# A helical minibinder for Ahniella acetolactate synthase

Our target was acetolactate synthase from Ahniella, possibly just one domain of it: MIRQQSMRVLLRRSEGALLRLIGTVQRRGFEVTDIATHAQDHDSWLVMLKVESNRELRLLERQVEKLYDVIELIEEAPRFEHPALAAYA

We began with this 68-residue minibinder: MSELERALAEFIEEFGGEEFLEELLEILRTIRSMAARTKDPERREFLRGLASEAEEMVEALEAAARRQ

Backbone model:
């Protein structure tokens, strides 16, 4: 069964970091259906991904955590005041 | 070394050289699809910028191949 799932990633603001993140997700068999970014500070983005797959999200999380560009995964879905970010909770 | 070349080198290191162009084209297709579906003008412009980034890498890789 294909499921829509969400992942929240704190990402360094390196050249090409978003492209590398998308590529990693696709190599693991997840379809990226939406992406949004929010500036976290001068060196990082908070990246919200929507993905679809019949695979366990945990497998993807393990691979994403290994990327140099990834500072950490946000495990809890925070409540955002901004409507666009709330859709990714 | 330009920032584009540095980013390309890091990408190749992460994804392997022989399949890199195919991976990059698939990434570009994905971004374009999202941009086409997005109704928010600001998000669409962001996605188009990201697509432009990927397009530059594709062009650089293709240009390097022609020099061979």
């Amino acid at each position: 069964m294909i499921r829509q799932q969400s992942m929240r990633v704190l990402l360094r603001r390196s050249e090409g970091a978003l492209l590398r993140l998308i590529g990693t997700v696709q190599r693991r068999g997840f379809e990226v259906t939406d992406i949004a970014t929010h500036a976290q500070d001068h060196d990082s983005w908070l990246v919200m991904l929507k993905v679809e797959s019949n695979r366990e999200l945990r497998l993807l999380e393990r691979q994403v955590e290994k990327l140099y560009d990834v500072i950490e995964l946000i495990e809890e879905a925070p409540r955002f005041e901004h409507p666009a970010l709330a859709a990714y909770a | 070394m330009s920032e584009l070349e540095r980013a390309l080198a890091e990408f190749i290191e992460e994804f392997g050289g022989e399949e890199f162009l195919e991976e990059l084209l698939e990434i570009l297709r994905t971004i374009r699809s999202m941009a086409a579906r997005t109704k928010d003008p600001e998000r669409r412009e962001f996605l188009r910028g990201l697509a432009s980034e990927a397009e530059e890498m594709v062009e650089a890789l293709e240009a390097a191949a022609r020099r061979q």

Let me show you the site. A target helix presented hydrophobic L18, L19 and I22, then G23, polar Q26, and the arginines R20 and R27. Beside it ran a strand from V32 to T37, and E15 sat in a nearby loop. The binder approached this surface with three helices.

All the structures and binding effects here were predicted, not measured, and they may be mistaken. Each mutant was made from the working design, the best one so far, and compared with it.

## The helix face and the strand edge

The first mutant combined F15Q in binder helix 1 with I31M in helix 2, for a large predicted loss. F15 had rested against target R27, and I31 against target I22. Afterward the binder could not be placed reliably, and we could not apportion the damage between the edits.

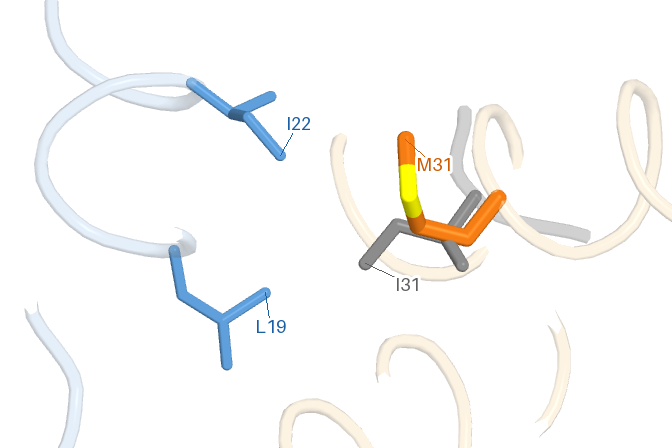
I31M near target L19 and I22, with the old side chain gray, the new one orange and target residues blue. In every panel, a dashed line is a polar contact in that particular model; only those that persist from model to model count as bonds in the text.

R37K, in helix 2, left predicted binding about the same and was not kept. The arginine had hydrogen-bonded to the backbone of target T33, whereas lysine found no lasting partner. Apparently that bond contributed little.

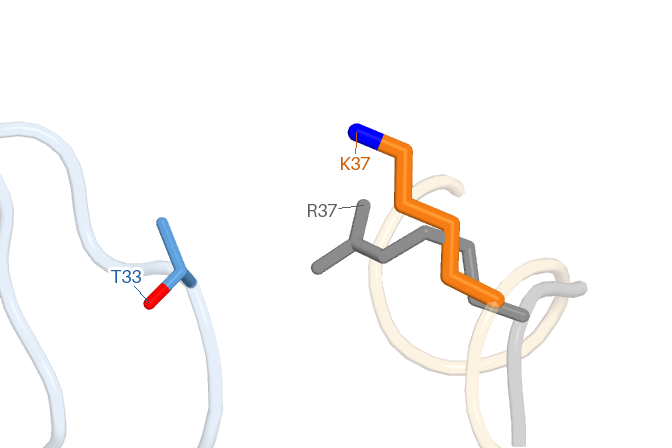
R37K beside target T33.

Next came E26L in helix 2 with R43M in helix 3, a pair expected to hurt badly. Binder position 26 only grazed target Q26 with either side chain. R43, though, had formed a salt bridge with target D34, while methionine lay against target A36 instead. Binder E23 also stopped packing against target R27. The missing charge pair was a plausible cause, but neither edit was tested alone.

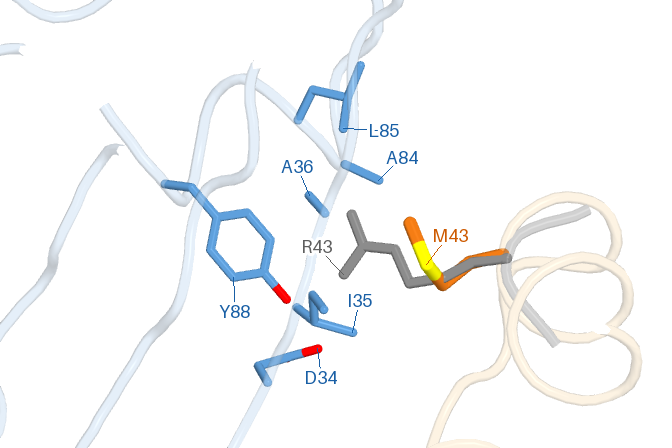
R43M with target D34, I35, A36, A84, L85 and Y88.

With F11L in helix 1, the binder was predicted to bind worse. The phenylalanine had covered target L19 and R20, and leucine held no stable contact. Both are hydrophobic, so the ring's reach and broad face probably mattered.

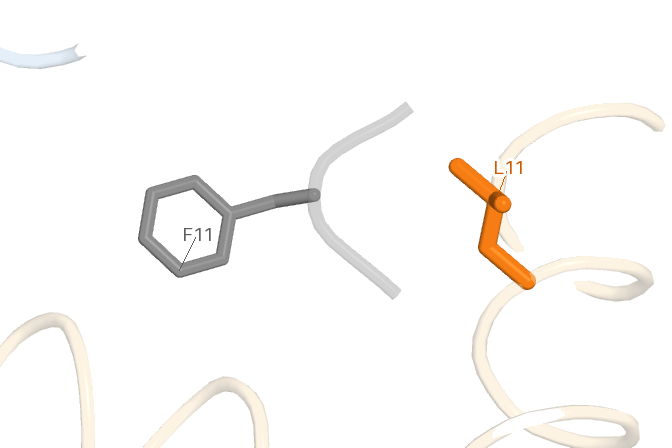
F11L, with the old binder laid onto the new pose and no target residue near enough to draw.

T30D, in helix 2, brought a large predicted loss. Threonine had hydrogen-bonded to target Q26, which aspartate merely brushed. Binder I31 also lost target I22, and binder R37 lost its bond to target T33. A charge here may have unsettled this whole stretch of helix.

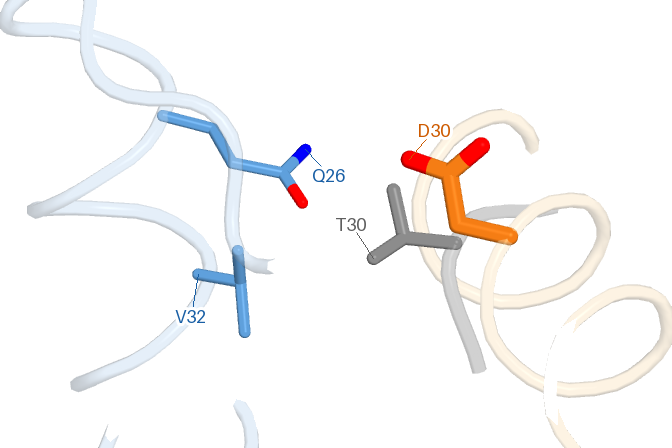
T30D near target Q26 and V32.

E23A, earlier in the same helix, was expected to hurt greatly. Glutamate had both packed against target R27 and formed a salt bridge with it. Alanine, short and uncharged, did neither, and a new contact between binder L4 and target E15 evidently did not compensate.

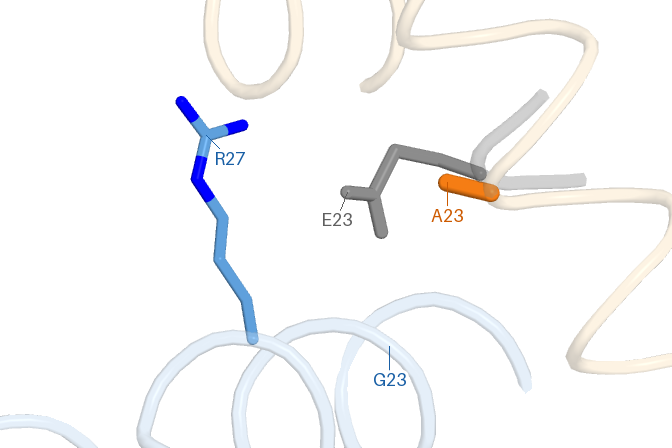
E23A with target G23 and R27.

## Around the target's L19, I22 and R27

I31V made no appreciable difference to predicted binding, so we stayed with isoleucine. Where it had packed against target I22, valine only skimmed L19 and I22, and binder E14 picked up a contact with target L67. The position seemed to tolerate a slightly smaller branched side chain.

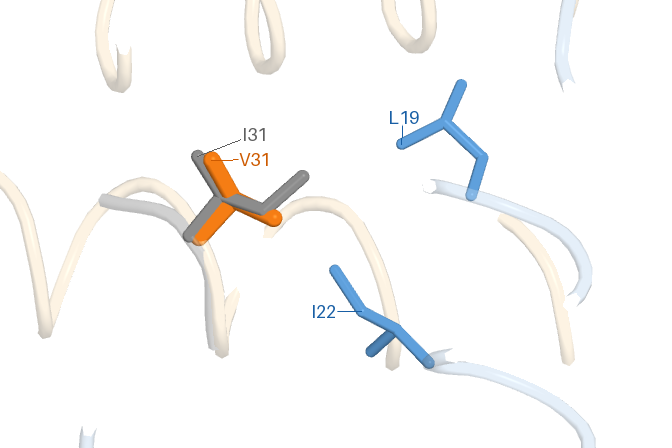
I31V near target L19 and I22.

F15Q on its own gave a predicted loss. The ring had lain against target R27, a partner that suits aromatic faces, and glutamine made no persistent contact. The loss was milder than in the first mutant, suggesting that I31M had added to the damage there.

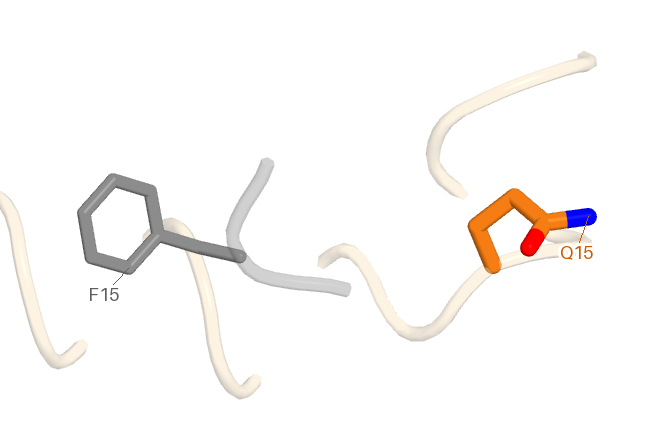
F15Q, with the old binder laid onto the new pose and no target residue within drawing range.

The I27W mutant was predicted to bind far worse. This helix 2 isoleucine had nestled against target L19, I22 and G23, where glycine's lack of a side chain allows a close approach. With tryptophan, no dependable binding arrangement emerged, perhaps because the ring was too bulky.

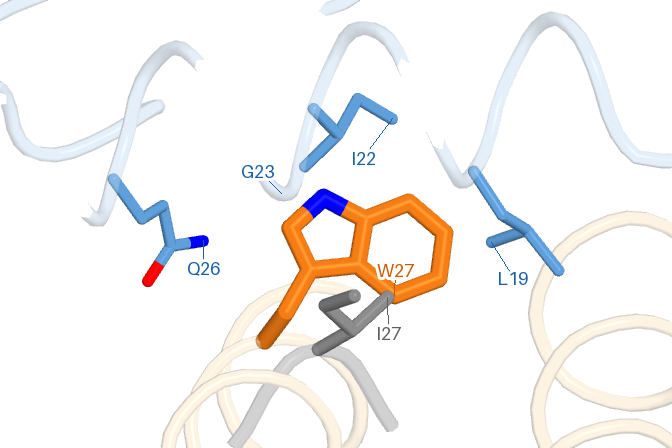
I27W among target L19, I22, G23 and Q26.

Pairing I27V with E53G in helix 3 also produced a large predicted loss. Valine kept target L19 and I22 but no longer reached G23. Binder E53 had sat close to the like-charged target E15 while packing on L19, and glycine gave up both the repulsion and the packing. Glycine also tends to loosen helices, so either edit could have been responsible.

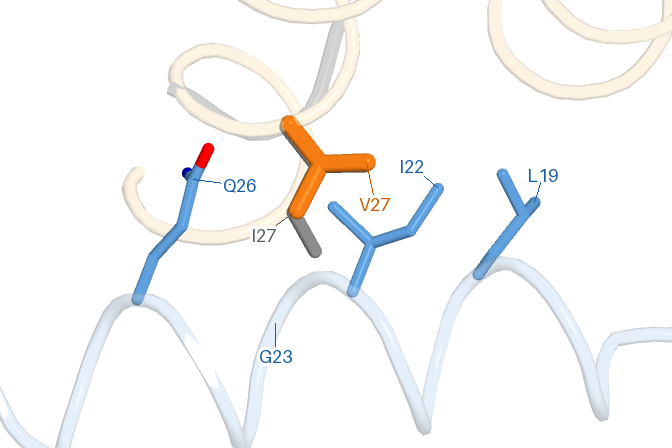
I27V among target L19, I22, G23 and Q26.

E19Q in a binder loop, together with I27P, was expected to hurt severely. Binder E19 had no regular partner on the target, whereas I27 sat in the hydrophobic center. The mutant's position on the target was uncertain. I would suspect the proline, which lacks the backbone NH needed in mid-helix, although it was not tested separately.

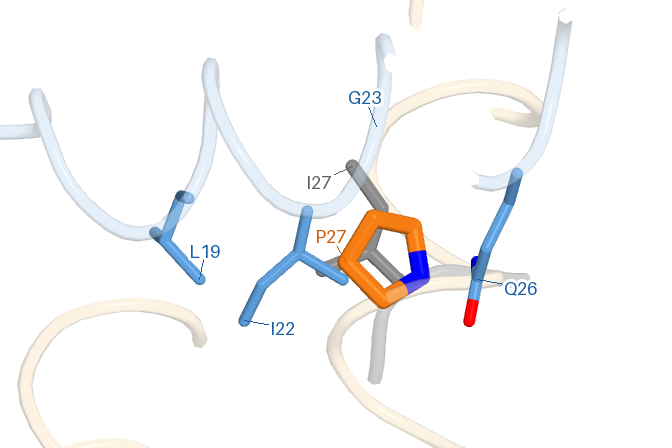
I27P among target L19, I22, G23 and Q26.

## The rim and beyond

E10V in helix 1 and R43K in helix 3 together gave a predicted gain. Binder position 10 traded a salt bridge with target R20 for packing against that same arginine. Lysine at 43 preserved the salt bridge to target D34 and added hydrogen bonds to the target's I35 backbone and Y88. Unlike the earlier methionine, it retained the positive charge, though we could not credit either edit individually. Both entered the working design.

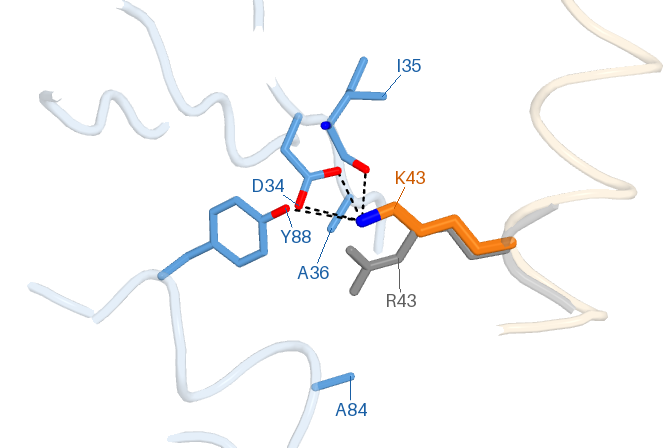
R43K with target D34, I35, A36, A84 and Y88.

A60L, in helix 3, was expected to help, and we carried it forward. Neither alanine nor leucine had a steady hold on the target, so the contacts did not explain the result. Better packing within the binder was one possibility.

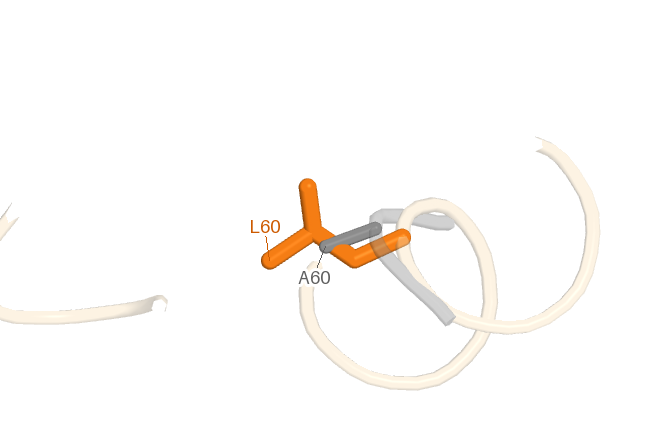
A60L, with no target residue close enough to draw.

The E3P mutant was predicted to bind better and became the working design. Binder E3 had placed a negative charge near target E15, and proline packed against that residue instead. Relief of the repulsion probably helped. Proline is also much easier to accommodate at the start of a helix, as here, than in the middle.

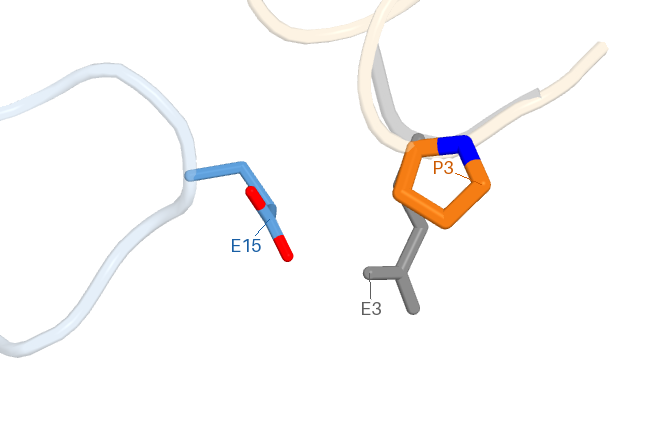
E3P beside target E15.

## The target's arginines and the E15 loop

E23T led to a large predicted loss. In the working design, binder E23 still formed its salt bridge with target R27; with threonine, the complex had no trustworthy arrangement. Together with the alanine result, this pointed to a need for glutamate's charge and reach.

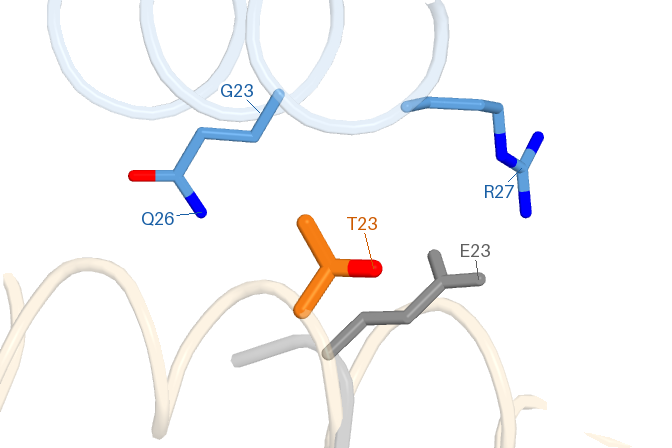
E23T, laid onto the earlier design's pose, with target G23, Q26 and R27.

Combining A7G in helix 1 with E23T was likewise expected to hurt heavily. Binder A7 had packed on target E15 and used its backbone to hydrogen-bond to target R20. Again the binder could not be located with confidence. Since E23T alone had already done that, we learned little about the glycine.

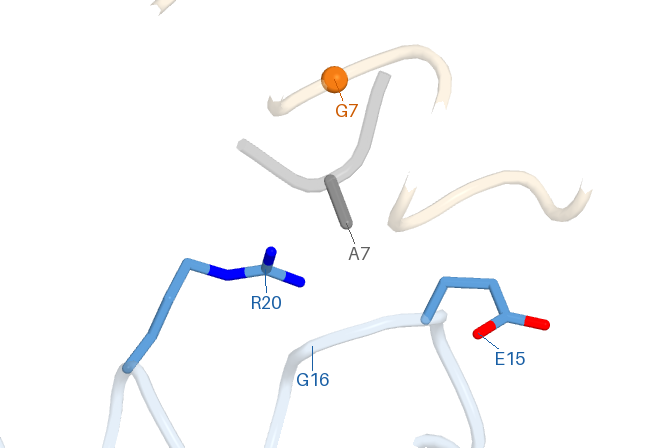
A7G, laid onto the earlier design's pose, with target E15, G16 and R20.

With F15W and E53A, the binder was predicted to bind much worse. Binder F15 had by then been lying against target G23, T24 and R27, with a backbone hydrogen bond to R27. Binder E53, despite its nearness to target E15, had packed on L19 and hydrogen-bonded to the G16 backbone. The mutant had no reliable placement. An oversized ring, the loss of E53's contacts, or both could have accounted for that.

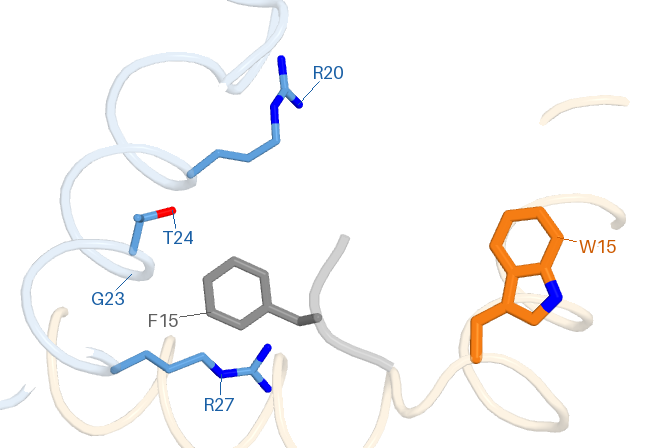
F15W, laid onto the earlier design's pose, with target R20, G23, T24 and R27.

## The whole interface

The best design carried E3P, E10V, R43K and A60L. It was predicted to bind far better than the starting design, and its interface was modelled with confidence.

Here was its sequence: MSPLERALAVFIEEFGGEEFLEELLEILRTIRSMAARTKDPEKREFLRGLASEAEEMVELLEAAARRQ

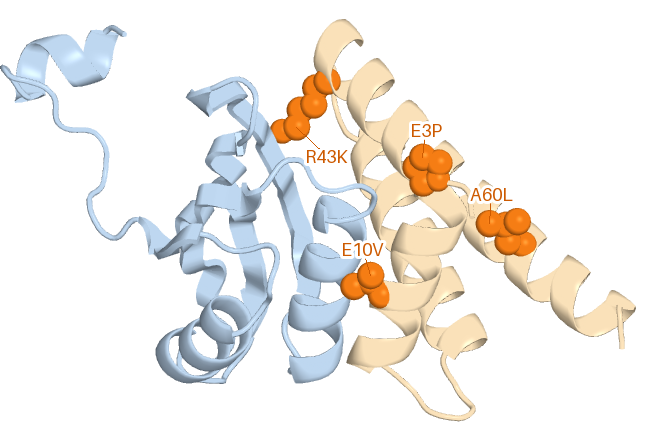
The final complex, with the target pale blue, the binder pale orange and side chains that differ from the start as orange spheres.

So what does this target want from a binder? The predictions favored closely fitting hydrophobic side chains along its helix: phenylalanine at binder 11 over target L19 and R20, phenylalanine at 15 against target R27, isoleucine at 27 against target I22 and G23, and isoleucine or valine at 31. Binder M34 covered the target strand, while F46, L50, A54 and M57 covered target L18 and L19 between them, though none of these was varied.

Around that center, the predictions favored glutamate at binder 23 for target R27, threonine over aspartate at 30 for target Q26, and a positive side chain at 43 for target D34. The lysine there was supported only in combination with valine at 10. They also favored proline over glutamate at binder 3, beside target E15, and leucine at 60, away from the interface.

The changes to avoid, by these predictions, were removing the charge at binder 23, adding one at 30, giving up the ring at 11 or 15, and putting tryptophan or probably proline at 27. Binder E53 also seemed best left alone despite its like-charged neighbor, since both mutants that replaced it had large predicted losses, although each carried another edit.